# Reviewing a nanobody design against a bacterial DUF5615 protein

The starting design is a 125-residue nanobody (VHH) that sits on the N-terminal segment of its target, a bacterial DUF5615 domain-containing protein.

Target sequence: MSAYITLVTPMLDEECLIAALVDQGIAQSVIERSTTPVELRGWQKGRQANIVLRKEHTGDAYNDIGFLATNMGYTAILSNDYARFGTEWLGRVNARYQVHYAAKQERLAAAERRRLEEERQRVVEAQRHAVHERAKKMGYQVKETREGEKIRLVLVKRTY

Starting design: QVQLQESGGGTVQPGGSLKLSCSAAPEHFSSLKAMGWFRQAPGQEREFVAGIFSAGGNTYYADSVKGRFTISRDNAMNAVYLQMNSVKAEDTAVYYCAALSAFFLSLDASLWEYWGQGTQVTVSS

Predicted complex (target, then binder):
Amino acid sequence: MSAYITLVTPMLDEECLIAALVDQGIAQSVIERSTTPVELRGWQKGRQANIVLRKEHTGDAYNDIGFLATNMGYTAILSNDYARFGTEWLGRVNARYQVHYAAKQERLAAAERRRLEEERQRVVEAQRHAVHERAKKMGYQVKETREGEKIRLVLVKRTY
Amino acid sequence: QVQLQESGGGTVQPGGSLKLSCSAAPEHFSSLKAMGWFRQAPGQEREFVAGIFSAGGNTYYADSVKGRFTISRDNAMNAVYLQMNSVKAEDTAVYYCAALSAFFLSLDASLWEYWGQGTQVTVSS
Repeated sequence: MSAYITLVTPMLDEECLIAALVDQGIAQSVIERSTTPVELRGWQKGRQANIVLRKEHTGDAYNDIGFLATNMGYTAILSNDYARFGTEWLGRVNARYQVHYAAKQERLAAAERRRLEEERQRVVEAQRHAVHERAKKMGYQVKETREGEKIRLVLVKRTY
Repeated sequence: QVQLQESGGGTVQPGGSLKLSCSAAPEHFSSLKAMGWFRQAPGQEREFVAGIFSAGGNTYYADSVKGRFTISRDNAMNAVYLQMNSVKAEDTAVYYCAALSAFFLSLDASLWEYWGQGTQVTVSS
């Protein structure tokens, strides 16, 4: 007979946790996800989780297992004597979680760098357009030169 | 051989404050990924009080102490602290520092790897 154990973790990111579970050989199709906690079927009643692995898919004779979302992280709800999905397994899940989390943070940082560069280029282009429009109305031509990252605009008066 | 050393226990009046400390040798402290406090009153089982993770500093508290106790970690001092404020008679217990090399923590005392010897806190008028 198996009791539940609850193990508080600092893992907050659902996407990274799901990816880590998949890395450990769990098919994504058997990982149940719910925004409202659902009951785990087990020897002890009253346990709930947002991410559920049913015993038919884990091979546990007695207990479903899962992860309950909290504002402090996911709490793992595991069988106390089913070593395939015990504390060593949870350690391997965390190792994969950290890899996915680091990769996700790098992707987000790269996307933000691109967004800021695009914004900068839009500002520069708007400034260039404004100079060209004003110069055109005053009868000037605009000569552009590039000096590194700077663009120099020189007004050239038309003579003829 | 991780050894945890507690200090700061003593007698305090109801509504008062007390700060507990728990330290380990520097060569061991960095491997302790979760640290926390349990307490045991006479005739009762050890009960979880507070825990803190080394990464990110995330904290977790038993409902009976939320808002009154604060756990903190100081890596430069290789120590974890429990600031006990607004103490009550029911806070009287032996307080134990506990630690894990694993990234998780548990309310179940049996899952914690390392323990201090305990420090007595007595709340009395």

Numbering runs sequentially along each chain, with no antibody scheme applied. All structures and effects on binding here are computed predictions rather than measurements.

The binder's CDR3 lies along a target strand. Binder L105 makes a backbone hydrogen bond with target V8 and rests against it, while binder S106 hydrogen-bonds to the backbone of target T6. Binder F103 lies between the target's T9, P10 and M11 and its helical residues L90, G91 and N94, and binder F104 meets target L7 and T87. From CDR2, F53 covers target V8, T9 and P10, and Y60 touches target V8 and M72.

Each candidate makes one change in the binder and is compared with the reference, the best design so far, which at first is the starting design.

## F103→W

Evaluating F103→W suggests much poorer predicted binding to the target. The phenylalanine it replaces fits between the target's loop at T9 to M11 and its helix at L90 to N94, and with tryptophan the model finds no reliable placement for the binder. The larger double ring may be too bulky for that space. F103 stays.

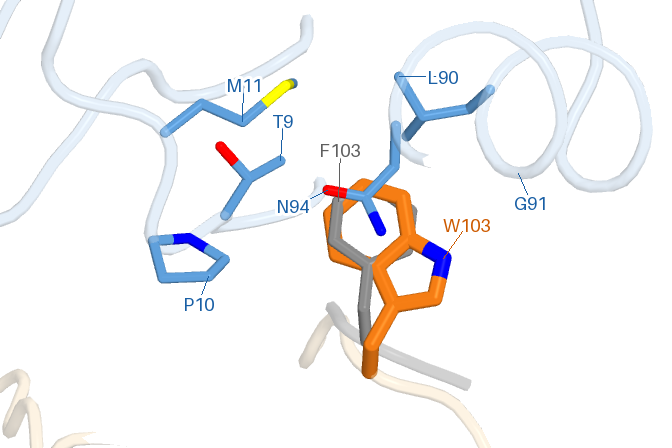
F103→W beside target T9, P10, M11, L90, G91 and N94, with the old side chain in gray, the new one in orange and target residues in blue. Throughout, dashed lines are the polar contacts of just the one model drawn; the text goes by what most predictions agree on, which may be fewer bonds.

## F104→L

The model's output for F104→L points to greatly impaired binding. In the reference, the ring lies against L7 on the target's strand and T87 on its helix, whereas the candidate has no dependable bound structure. Leucine is also hydrophobic, so the site may need the reach or flat face of the ring. The change is dropped.

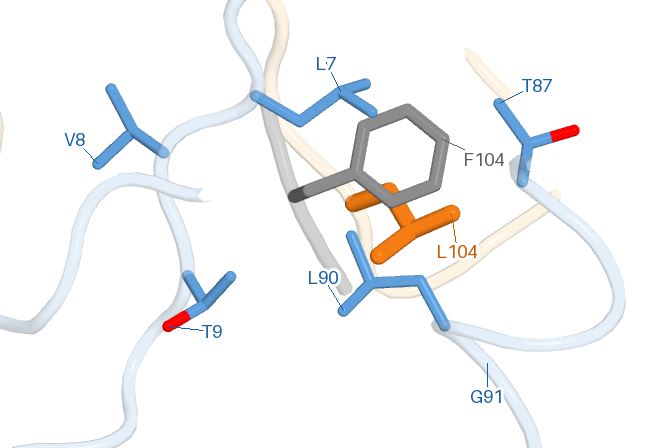
F104→L near target L7, V8, T9, T87, L90 and G91.

## F104→N

F104→N likely disfavors complex formation to a large degree. A short polar amide replaces the ring that meets target L7 and T87, and the binder's position becomes uncertain. Asparagine probably supplies too little nonpolar surface to cover those residues. The reference keeps F104.

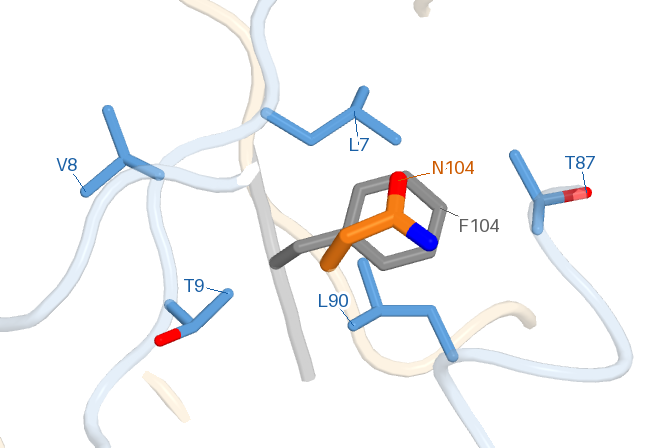
F104→N with target L7, V8, T9, T87 and L90.

## F103→D

If F103→D goes ahead, the reference is expected to remain by far the better binder. The ring's contacts with the target's loop and helix give way to a complex that cannot be modelled with confidence. A carboxylate beside target P10, M11 and L90 would plausibly lose water without finding a charged partner. The candidate is set aside.

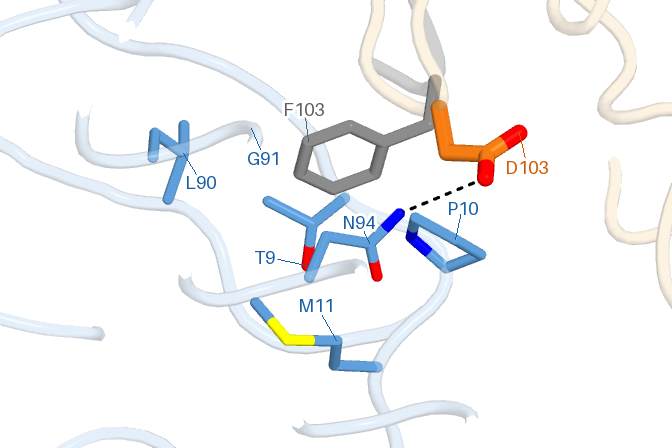
F103→D among target T9, P10, M11, L90, G91 and N94.

## L105→V

L105→V is predicted to give far weaker binding. Leucine both pairs its backbone with target V8 and leans against that residue, but valine yields no trustworthy arrangement of the two proteins. Valine can make the same backbone bond, so its shorter side chain may be responsible, though the contacts do not explain so large a loss. L105 is retained.

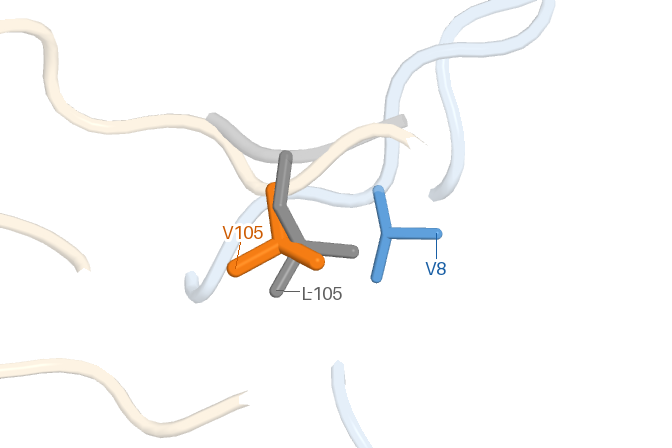
L105→V next to target V8.

## F103→V

For F103→V, the model indicates severely impaired binding. Valine is nonpolar, but it is probably too short to bridge from target T9 and P10 to L90 and N94 as phenylalanine does. No convincing complex emerges, and the reference is unchanged.

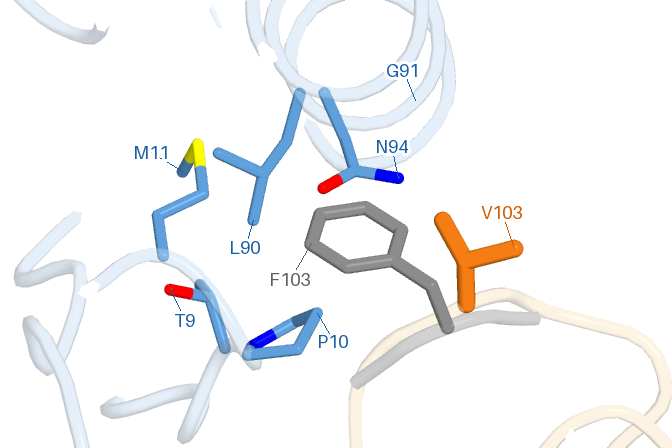
F103→V facing target T9, P10, M11, L90, G91 and N94.

## L105→D

L105→D is likely to work strongly against complex formation. It puts a charge where leucine touches the nonpolar target V8, and the predicted docking becomes unreliable. Aspartate is also a poor strand former, which could unsettle the backbone pairing here. The change is not kept.

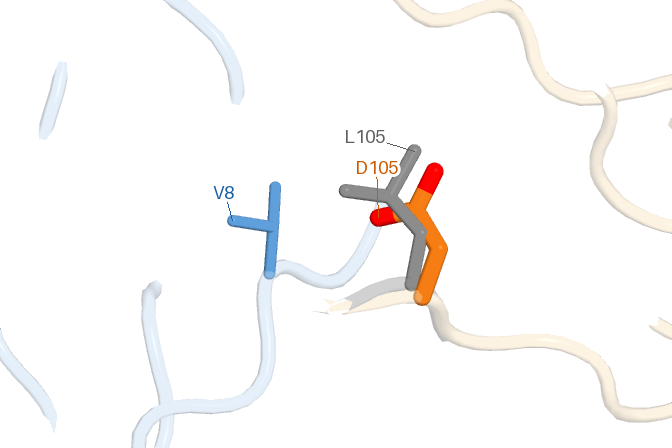
L105→D alongside target V8.

## F104→Q

With F104→Q, the reference is predicted to stay the better binder. The loss is plain, though smaller than with leucine or asparagine, and again the binder has no well-defined position. A flexible amide seems a poor substitute for the ring against target L7 and T87, but the contacts do not show why it costs less. F104 remains.

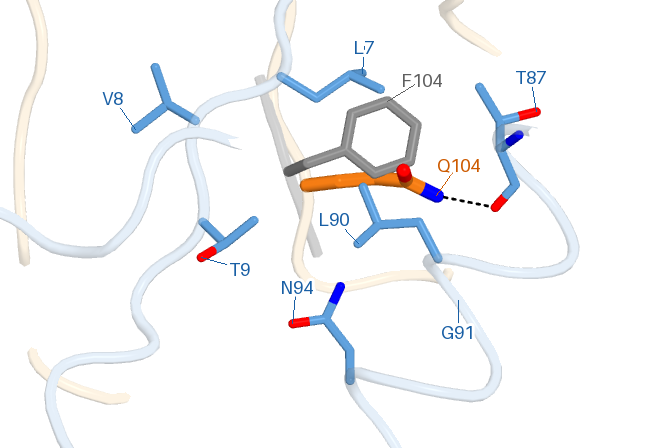
F104→Q amid target L7, V8, T9, T87, L90, G91 and N94.

## T59→V

Modelling T59→V suggests essentially unchanged binding. This CDR2 threonine only grazes target M72, and valine does the same. Exchanging a hydroxyl for a methyl group probably matters little so near the edge of the interface. With no gain, the reference keeps T59.

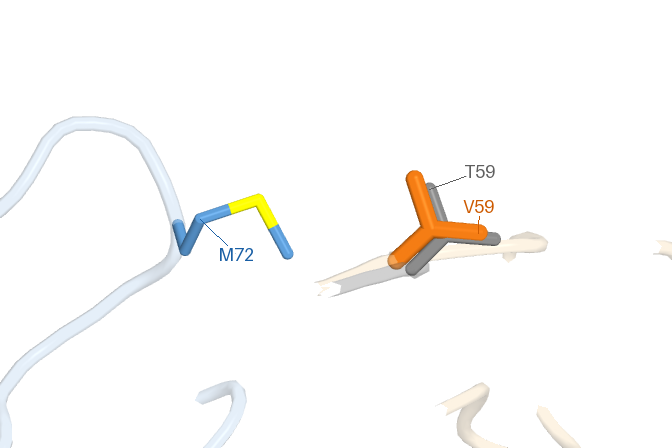
T59→V near target M72.

## F53→D

The prediction for F53→D is impaired binding. The CDR2 ring covers target V8, T9 and P10, and with aspartate in its place the model cannot settle on a complex. This largely nonpolar patch likely makes an unfavorable neighbor for a negative charge. The candidate is not taken forward.

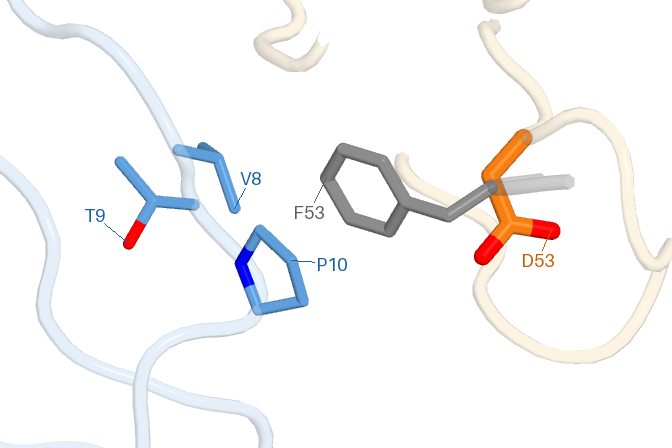
F53→D over target V8, T9 and P10.

## F53→G

F53→G likely leaves complex formation about as favorable as before. Glycine keeps none of the ring's contacts with target V8, T9 and P10 in any consistent way, so those contacts appear dispensable. By inference, the penalty for aspartate comes more from what it introduces than from the missing ring. F53 stays, since removing it brings no advantage.

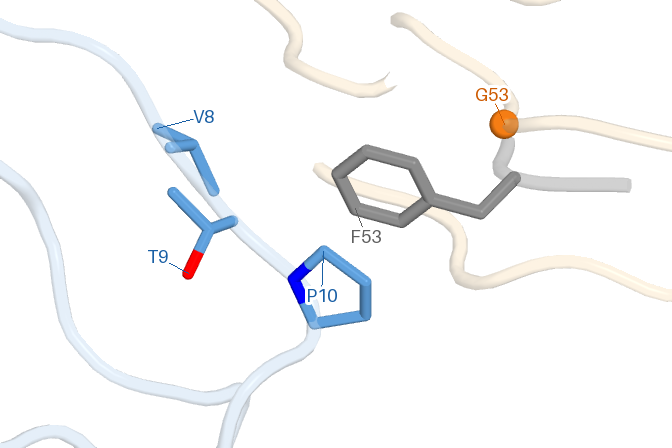
F53→G opposite target V8, T9 and P10.

## S106→A

If S106→A goes ahead, the reference is expected to be outperformed as a binder. Serine's hydrogen bond to the backbone of target T6 disappears, and alanine only brushes target T6 and L7. However, binder L107 now forms a backbone-to-backbone hydrogen bond with T6 and rests against it, while binder L105 loses its packing against target V8.

Removing the hydroxyl may free T6 to pair with the binder's main chain, extending the strand-like contact. The candidate carrying A106 becomes the reference.

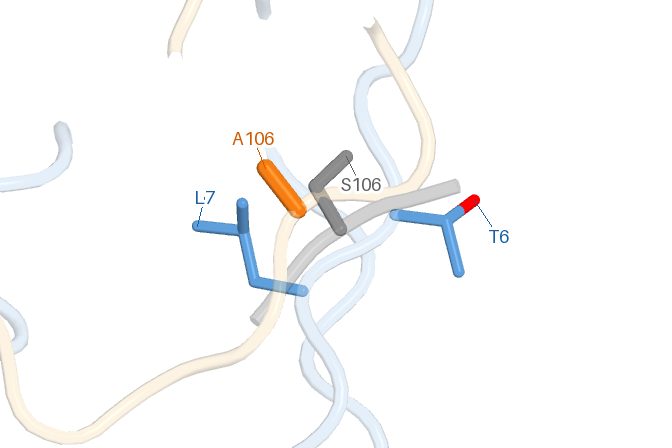
S106→A beside target T6 and L7.

## F103→Y

Evaluation of F103→Y suggests much poorer predicted binding. In the current reference, phenylalanine contacts target T9, P10, L90, G91 and N94, and adding a single hydroxyl leaves the complex without a reliable structure. Together with tryptophan, aspartate and valine, this implies a snug site that tolerates little change in size or polarity. F103 is kept.

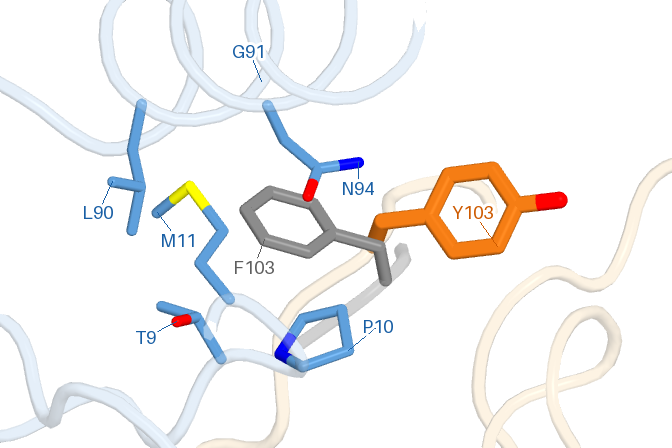
F103→Y surrounded by target T9, P10, M11, L90, G91 and N94.

## F104→L

The model's output for F104→L, now made alongside A106, is greatly impaired binding. The ring still meets target L7 and T87 in the reference, and leucine again gives no credible placement. The new backbone bond at binder L107 apparently cannot make up for the ring, so the change is dropped.

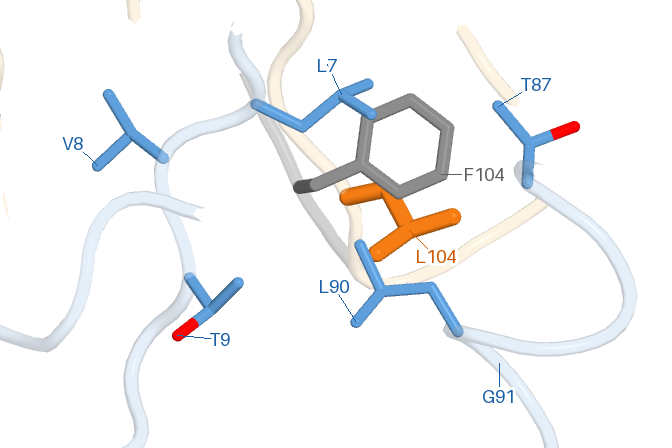
F104→L by target L7, V8, T9, T87, L90 and G91.

## D108→E

D108→E likely favors complex formation by a wide margin. This CDR3 aspartate makes no lasting contact with the target. Glutamate lies against target I5 and T6 and hydrogen-bonds to both the backbone and the side chain of T6. Elsewhere, binder L105 regains its packing against target V8, and binder F103 loses contact with target P10.

The charge is the same, so the gain probably comes from reach: one more methylene brings the carboxylate to the strand and adds some nonpolar surface. The new reference carries A106 and E108.

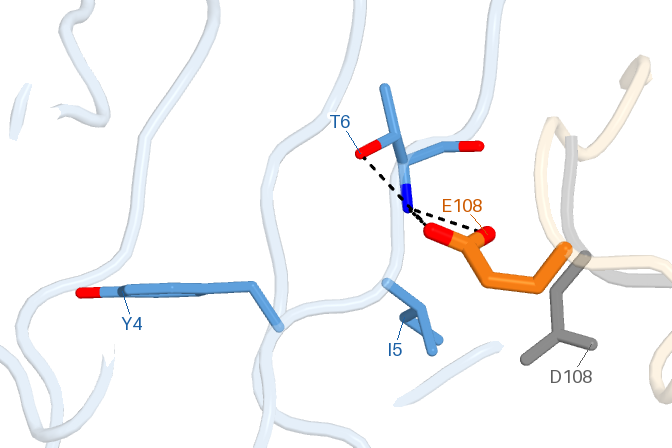
D108→E along target Y4, I5 and T6.

## L105→I

With L105→I, the reference is predicted to be surpassed. Isoleucine keeps the backbone hydrogen bond with target V8 but no longer packs against it, and binder F103 recovers its contact with target P10.

Isoleucine may preserve leucine's bulk while seating the loop better. Its strand-favoring branched shape is not a sufficient explanation, because valine shares it and fares badly, albeit in the starting design. The contacts leave the cause open. I105 joins A106 and E108 in the reference.

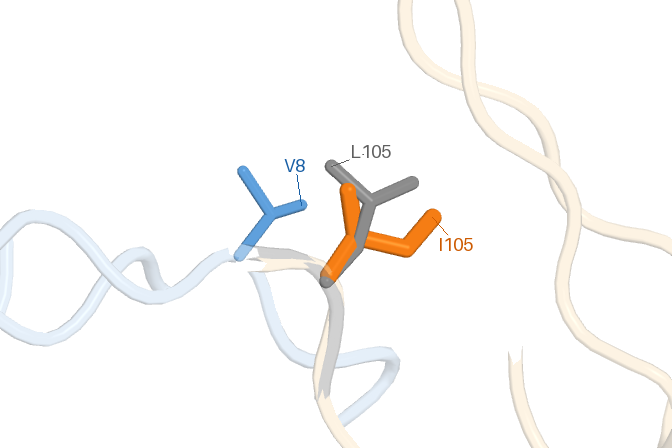
L105→I adjacent to target V8.

## Y60→V

Modelling Y60→V suggests binding stays about the same. By this stage the CDR2 tyrosine contacts only target V8, and valine keeps that contact. A small nonpolar side chain seems sufficient here, but it offers no gain, so Y60 stays.

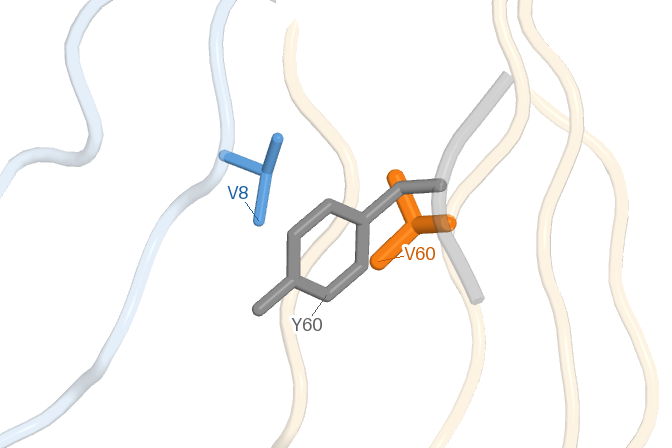
Y60→V against target V8.

## The final design

The best design overall combines S106→A, D108→E and L105→I. It is predicted to bind far better than the starting design, and its interface is modelled with confidence.

Final design: QVQLQESGGGTVQPGGSLKLSCSAAPEHFSSLKAMGWFRQAPGQEREFVAGIFSAGGNTYYADSVKGRFTISRDNAMNAVYLQMNSVKAEDTAVYYCAALSAFFIALEASLWEYWGQGTQVTVSS

Binder I105 and L107 pair through their backbones with target V8 and T6. Binder E108 hydrogen-bonds to the T6 backbone and, along with binder L111, rests on target I5. The two CDR3 phenylalanines connect the target's strand and loop to its helix, while binder F53 and Y60 both contact target V8.

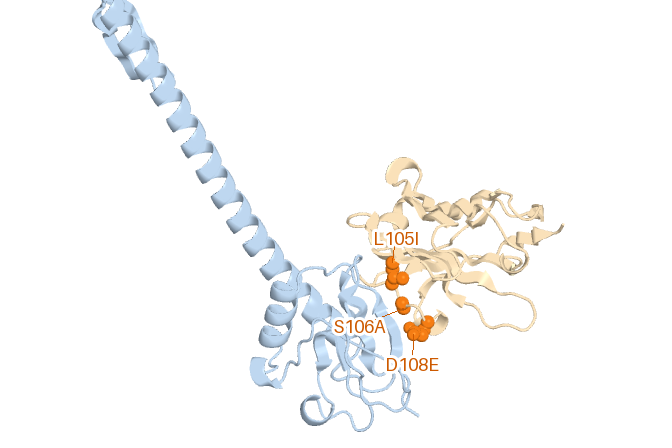
The whole final complex, with the target in pale blue, the binder in pale orange and the side chains that differ from the start as orange spheres.

## What this target wants from a binder

The predictions favor a CDR3 that pairs with the target's strand at T6 and V8 and holds phenylalanine at binder positions 103 and 104. The first ring spans target T9, P10, L90 and N94, and the second covers target L7 and T87. Every replacement tried at either position lowers predicted binding, even close relatives such as tyrosine at 103.

Along the strand, they favor a hydrophobic side chain of leucine's size at binder position 105, with isoleucine preferred once A106 and E108 are present. Valine and aspartate are best avoided there. Alanine is favored over serine at 106, apparently letting binder L107 pair with target T6, and position 108 benefits from glutamate's reach toward target I5 and T6.

CDR2 looks more tolerant. Glycine at binder position 53 and valine at 59 or 60 each leave predicted binding about the same, but the predictions advise against aspartate at 53, next to the target's largely nonpolar V8 to P10 patch.